# Nanobody replacements against a response regulator

The target was a response regulator.

Target sequence: MAQEREGTILFVDDEREVADAYALRLRSRYGDVRTAYGGEEALVEMDDTVDVVLLDRRMPYSGDNVLRDLRDYGYDCRIIMVTAVDPGFGIVDMPFDDYLCKPIDKEDLFAAIDQQLEAASYDDPLTAFFSLTAKLAVLEAEHTAEQLAESTEYLRMQRRSEKLREELAVSEENFTEMRETFTAINRAG

Starting nanobody, numbered sequentially along the chain: QVQLQESGGGLEQAGDSLRLSCAASGLGISFKRSGWFRQAPGKEREFVAYIYKSSGKTYYTNSVKGRFTISRDNAKNTVYLQMNSLKPEDTAVYYCARALLNGSSTSESRFHYWGQGTQVTVSS

The two are predicted to dock like this:
């Protein structure tokens, strides 16, 4: 039998049919997939065993609030925003690890989760770099070159990312491959 | 490459205490759980305890609850096992192990890095 991917996944979306459809898809690859049908339920279902949270933003108790609450509690999970909400420049302050715009195909969803499962062991500089890389990638997909050039937040992040990339390229043996795999994911819906 | 080295093993009398240490060396990997396993002569290796790096929450096999305490020092990348009220059945090679992912499984397959082991012998 094919071996299921290691990792515990929590999928959060208040639309039950959507959550169940995504969970069914995820269960074809991952052996431990859990669902929560809202932000408050997500906080109840969350514990130390969860590796990756897939989190919708538009919910009655919003995904943005859940994201903040999970980070305030200090869980060491990876958080991927999976949402139809187009990203504005305000995402620069959000403490997620990746951002995927719906609709997202199965291969990109699996690749994003697999990357975060590998990234769970990353130290702080690697984590910071890939968080910045995800924000840059999704903003670049959703904005024109003129809009990007006018955003001080985007330009600051770009400079920070370049500095970290240079440092990590020296200190991390597999860094180039890690970065290429990460940036290959289609994050735009 | 990550390497784990246990220390602190030795010969003790029943009722005594012993503290094991496990230092990790190597670059760039953040573990999510640290654990201890043991293997008595002629037996399969068995789970003893684990600790979550982030929360510090701990879990123990039933035979050691109340006697053993696992702890960690994240700044030194070191994990400890304080073994009190030692019994002859605690005699084993003790292995430290680290898991790259969270979860709650005590299966050896969920721990990705292993030390070479340190002998603990408890005489009656």
């Amino acid at each position: 039998m094919a071996q299921e991917r290691e990792g515990t996944i929590l999928f959060v979306d208040d639309e039950r049919e959507v959550a169940d459809a995504y969970a069914l898809r995820l269960r074809s690859r991952y052996g431990d997939v859990r669902t929560a049908y809202g932000g408050e339920e997500a906080l109840v279902e969350m514990d130390d065993t969860v590796d990756v949270v897939l989190l919708d933003r538009r919910m009655p108790y919003s995904g943005d609030n859940v994201l903040r609450d999970l980070r305030d509690y200090g869980y060491d999970c990876r958080i991927i925003m999976v949402t139809a909400v187009d990203p504005g420049f305000g995402i620069v302050d959000m403490p997620f690890d990746d951002y995927l715009c719906k609709p997202i195909d199965k291969e990109d969803l699996f690749a994003a989760i697999d990357q975060q499962l590998e990234a769970a062991s990353y130290d702080d500089p690697l984590t910071a770099f890939f968080s910045l890389t995800a924000k840059l990638a999704v903003l670049e997909a959703e904005h024109t070159a003129e809009q990007l050039a006018e955003s001080t937040e985007y330009l600051r992040m770009q400079r920070r990312s370049e500095k970290l990339r240079e440092e990590l390229a020296v200190s991390e043996e597999n860094f180039t491959e890690m970065r290429e795999t990460f940036t290959a994911i289609n994050r735009a819906g | 490459q990550v390497q784990l080295q246990e220390s602190g093993g030795g010969l003790e009398q029943a009722g005594d205490s012993l503290r094991l240490s496990c230092a990790a060396s190597g670059l760039g990997i953040s573990f999510k759980r640290s654990g201890w396993f043991r293997q008595a002569p002629g037996k399969e290796r068995e789970f003893v305890a684990y600790i979550y790096k982030s929360s510090g929450k701990t879990y123990y096999t039933n035979s050691v609850k109340g006697r053993f305490t696992i702890s960690r020092d994240n700044a030194k990348n070191t994990v400890y096992l304080q073994m009190n009220s030692l019994k002859p059945e605690d005699t084993a090679v003790y292995y430290c192990a680290r898991a790259l992912l969270n979860g709650s499984s005590t299966s050896e397959s969920r721990f990705h890095y292993w030390g070479q082991g340190t002998q603990v012998t408890v005489s009656s």

All structures and binding outcomes here were predicted computationally, and none was measured in an experiment.

## S104P

The first design put proline in place of the binder's S104, a CDR3 residue that grazed target T49. After S104P, the binder was predicted to bind more loosely, and the starting nanobody remained the baseline. The variant could not be placed reliably on the target. Proline restricts the backbone and lacks an amide hydrogen, so it may have distorted the loop.

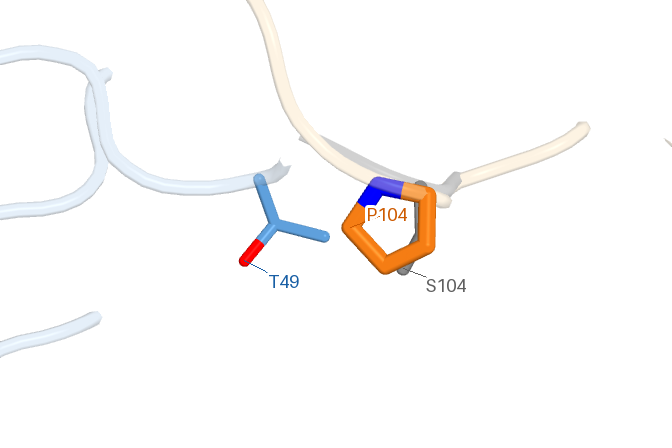
S104P laid onto the baseline pose near target T49, with the old side chain in gray, the new one in orange and the target in blue. These views use one predicted model apiece and draw its polar contacts as dashes; the description keeps to bonds found in a majority of the models.

## S30N

In CDR1, S30 rested against target S121, and their backbones shared a hydrogen bond. The verdict on S30N was improved predicted binding, and this design became the baseline. N30 made light contact with target D76, A120, S121 and Y122. The longer polar side chain may have reached more of the surface, although such faint contacts do not fully explain the gain.

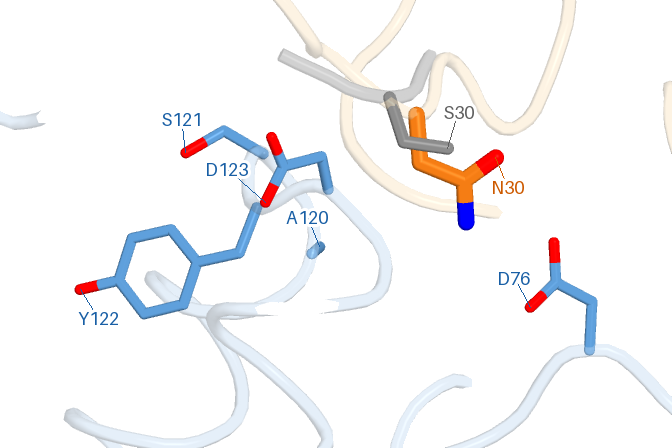
S30N with target D76, A120, S121, Y122 and D123.

## Y52H

Histidine replaced Y52, a CDR2 residue that lay against target D48. With Y52H, the binder was expected to hold the target far less firmly, so tyrosine was kept. No dependable binding geometry emerged. The smaller, more polar ring probably could not reproduce the packing of tyrosine.

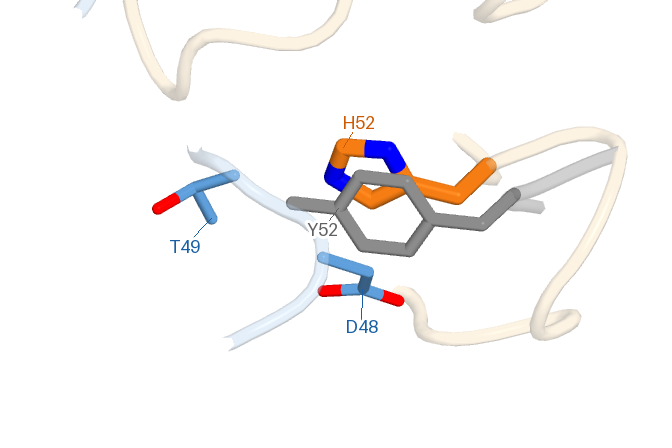
Y52H beside target D48 and T49.

## N30W

This design exchanged the binder's N30, which brushed target D76, A120, S121 and Y122, for tryptophan. After N30W, modelled binding was much looser, and N30 stayed. The binder's position on the target became uncertain. A site that accepted serine and asparagine may have lacked room for a bulky indole ring.

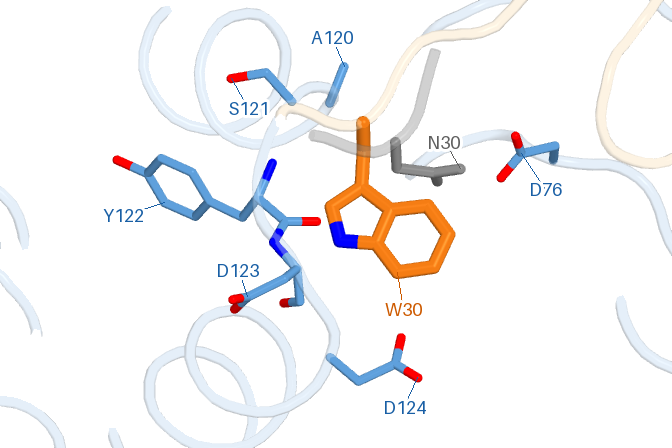
N30W among target D76, A120, S121, Y122, D123 and D124.

## S55N

S55 in CDR2 formed a hydrogen bond with target D48 and was changed to asparagine. The computed verdict on S55N was sharply reduced binding, and the replacement was dropped. The complex was too uncertain to assign new contacts. Asparagine can also donate a hydrogen bond, but its extra length may have spoiled a geometry suited to a short hydroxyl side chain.

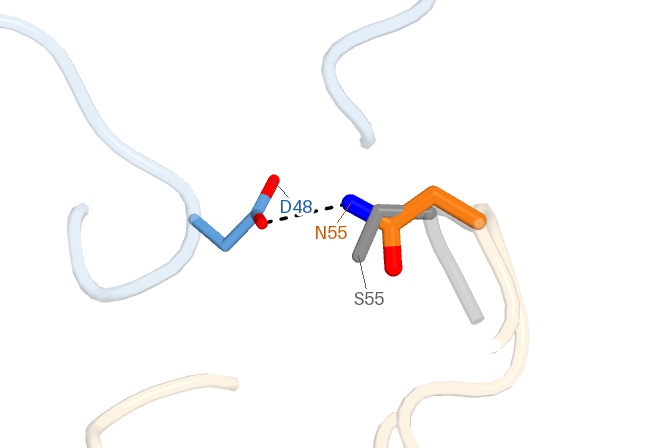
S55N next to target D48.

## S54Y

The neighbouring S54 hydrogen-bonded to the backbone of target G74 and sat against target D76. With S54Y, the binder held the target less firmly in the prediction, and the baseline was retained. Y54 still leaned on D76, but the bond to G74 was gone. Tyrosine carries its hydroxyl much farther out, and its ring apparently did not make up for the lost bond.

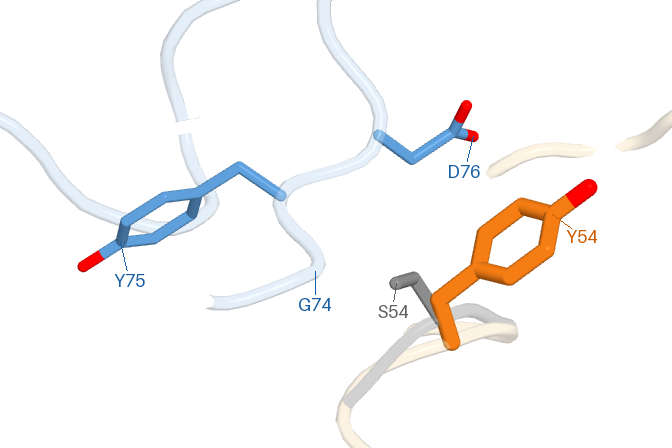
S54Y with target G74, Y75 and D76.

## G103Y

In CDR3, tyrosine replaced G103, which made a main-chain hydrogen bond with the backbone of target T49. After G103Y, the binder was expected to bind more loosely, so glycine stayed. No trustworthy arrangement of the two proteins was found. The close approach of the backbones may have depended on glycine's small size or conformational freedom.

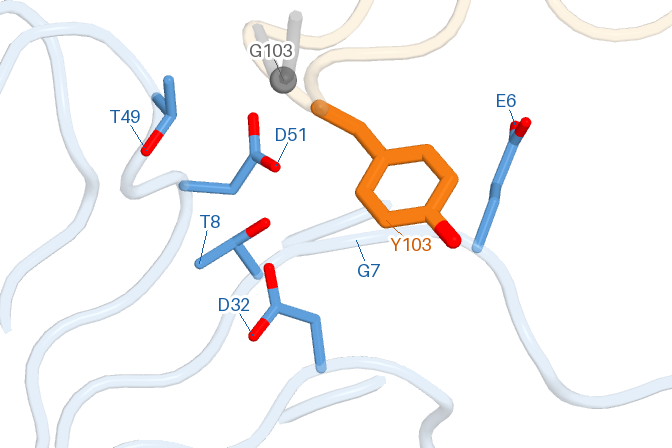
G103Y with target E6, G7, T8, D32, T49 and D51.

## G103D

The same glycine, with its backbone bond to target T49, was next changed to aspartate. The verdict on G103D was a large drop in predicted binding, and the baseline did not change. Again, the binder could not be positioned with confidence. Besides adding a side chain, aspartate would have brought negative charge near target D48 and D51, which may explain why it fared worse than tyrosine.

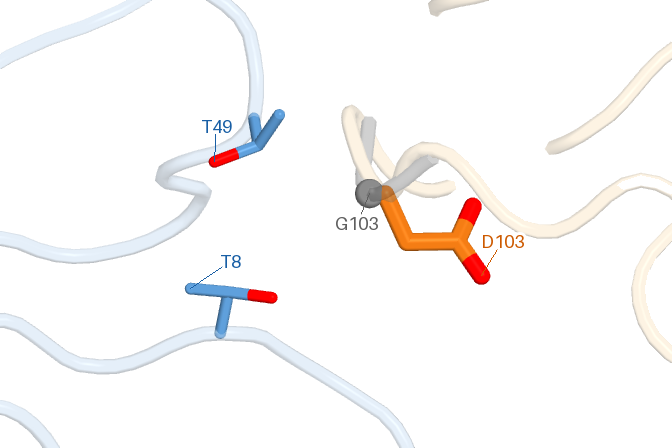
G103D laid onto the baseline pose, with target T8 and T49.

## G28F

Phenylalanine replaced G28 in CDR1, whose backbone was hydrogen-bonded to that of target D123. With G28F, the binder was predicted to hold the target far more firmly. This design, carrying both S30N and G28F, became the baseline. F28 only skimmed D123, and the backbone bond was no longer seen, so the contacts do not account for the size of the gain. Replacing a flexible glycine may have steadied the loop.

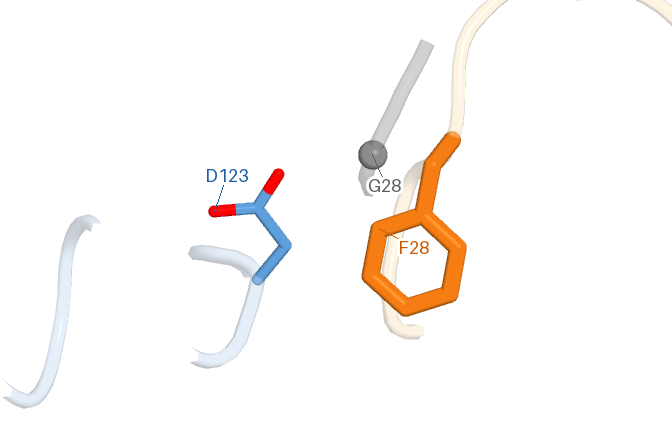
G28F beside target D123.

## I29L

The adjacent CDR1 residue, I29, had only a glancing contact with target S121. After I29L, the binder was predicted to bind about as before, and the replacement was not carried forward. L29 lightly touched target S121 and D123. Exchanging similar hydrophobic side chains probably mattered little at a position so loosely engaged with the target.

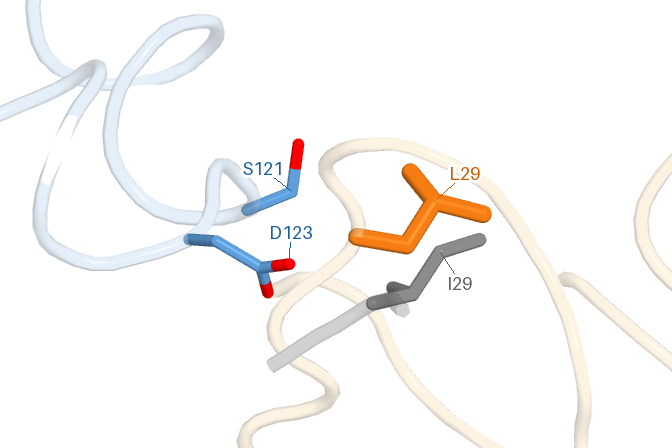
I29L near target S121 and D123.

## L100F

L100 in CDR3, which packed against target S121, was changed to phenylalanine. The modelled verdict on L100F was reduced binding, so leucine was kept. F100 maintained the contact, but the binder's N30 lost the packing against S121 that it had in this baseline. The larger ring may have disturbed how CDR1 and CDR3 fitted around that target residue.

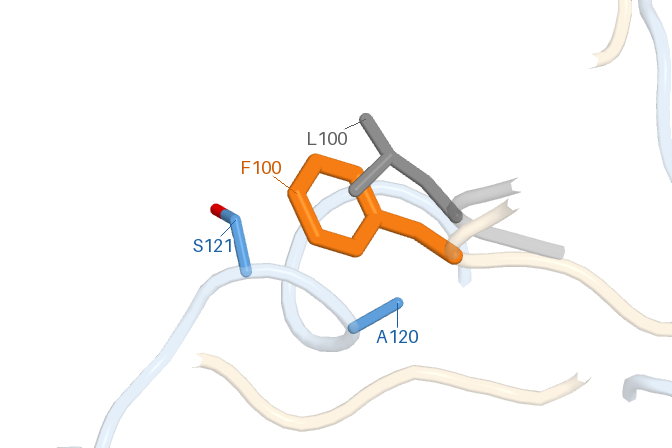
L100F with target A120 and S121.

## I29M

Methionine was tried in place of the binder's I29, which just reached target S121. With I29M, the binder held the target about as firmly in the prediction, and isoleucine stayed. M29 made the same faint contact. Together with I29L, this suggested that the position tolerated hydrophobic side chains of similar size.

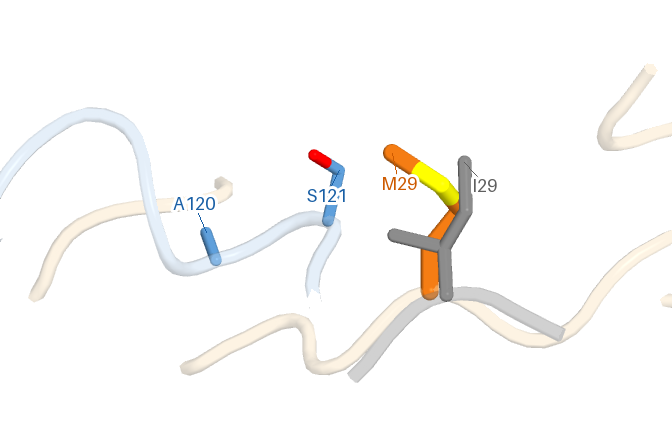
I29M near target A120 and S121.

## K53R

K53 in CDR2 had no consistent contact with the target. After K53R, the binder was predicted to bind more tightly, and the replacement joined S30N and G28F in the baseline. R53 made slight contact with target D76. Arginine's longer reach may have brought positive charge closer to that acidic residue, though no salt bridge was seen. The binder's N30 lost its packing against target S121 here too, so that loss alone was unlikely to explain the L100F result.

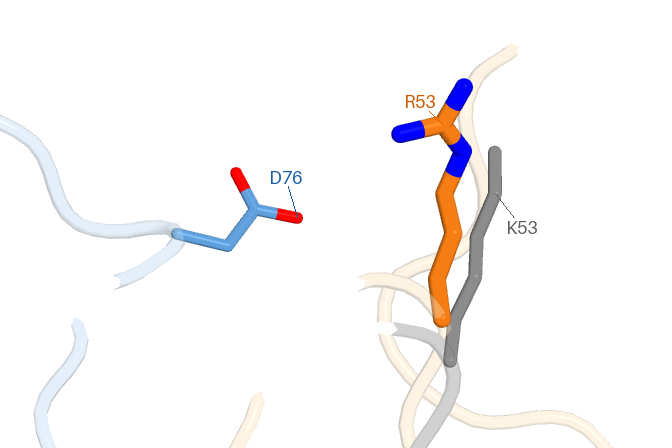
K53R beside target D76.

## L101S

Serine replaced L101, a CDR3 residue nestled against target E6, D51 and L117. The verdict on L101S was greatly reduced predicted binding, and leucine was retained. The variant had no well-defined placement on the target. A small polar side chain probably left this space unfilled and gave up the hydrophobic contact with L117.

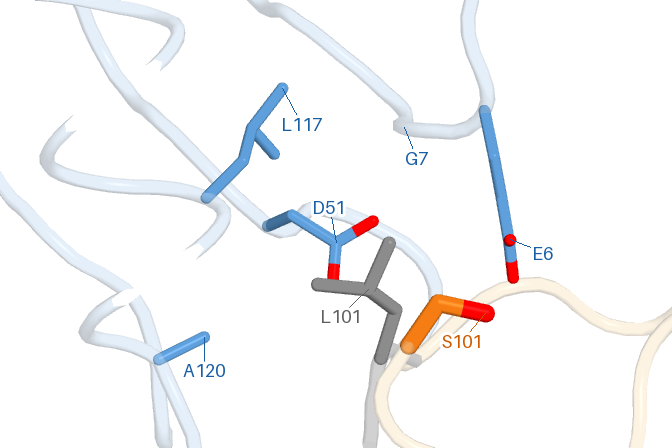
L101S laid onto the baseline pose, with target E6, G7, D51, L117 and A120.

## R110G

R110 in CDR3 lay against target E6 and formed a salt bridge with it. With R110G, the binder was expected to hold the target about as firmly, and the baseline kept arginine. G110 had only marginal contact with E6, while the binder's N102 gained a hydrogen bond to target D51. That bond may have offset the loss, or the salt bridge may have contributed little to begin with.

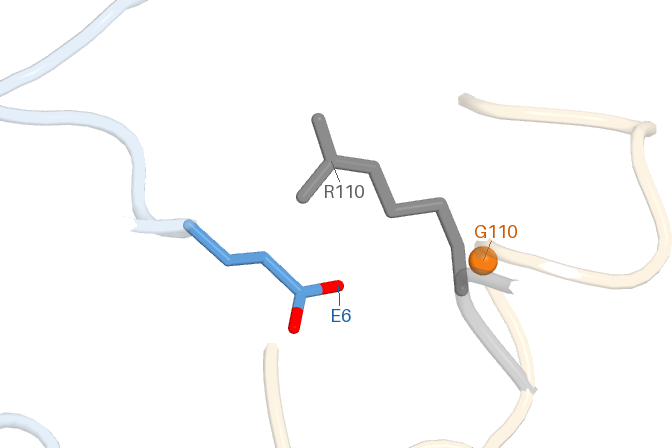
R110G next to target E6.

## Final design: G28F, S30N and K53R

The best design combined G28F, S30N and K53R. It was predicted to bind far better than the starting nanobody, and its interface was modelled with confidence.

Final sequence: QVQLQESGGGLEQAGDSLRLSCAASGLFINFKRSGWFRQAPGKEREFVAYIYRSSGKTYYTNSVKGRFTISRDNAKNTVYLQMNSLKPEDTAVYYCARALLNGSSTSESRFHYWGQGTQVTVSS

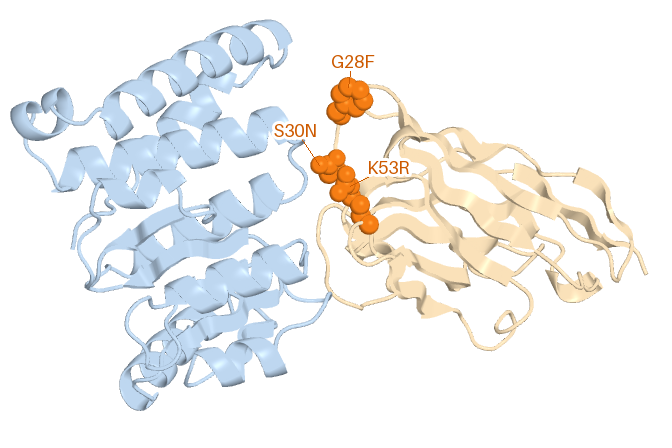
The whole final complex, with the target in pale blue, the binder in pale orange and the side chains introduced by G28F, S30N and K53R as orange spheres.

## What the predictions favored

The target offered a largely acidic loop surface, including E6, D48, D51, D76 and D123, and the best design met it with positive charges and hydrogen-bonding groups. Binder K32, K57 and R110 formed salt bridges with target D76, D48 and E6, respectively, and binder H112 hydrogen-bonded to E6. Of these, only R110 was replaced, and it appeared dispensable. Arginine was preferred to lysine at binder position 53, near target D76.

In CDR2, the predictions favored tyrosine at 52 against target D48, with short serines at 54 and 55 bonding to the target's G74 backbone and D48. In CDR3, they favored leucine at 100 against target S121, leucine at 101 against target E6, D51 and L117, and glycine at 103 against the target's T49 backbone. Binder N102, never replaced, bonded to the backbones of target V50 and D76.

CDR1 gave the most room for improvement. Phenylalanine was favored at 28 and, in the final complex, rested against target D123. Asparagine was favored at 30, where its backbone ultimately bonded to that of target S121. Position 29 accepted isoleucine, leucine or methionine.

The predictions argued against bulky rings at binder positions 30, 54, 100 and 103, an acidic residue at 103, proline at 104, and smaller, more polar residues at 52 and 101. They also disfavored even the modest step from serine to asparagine at 55.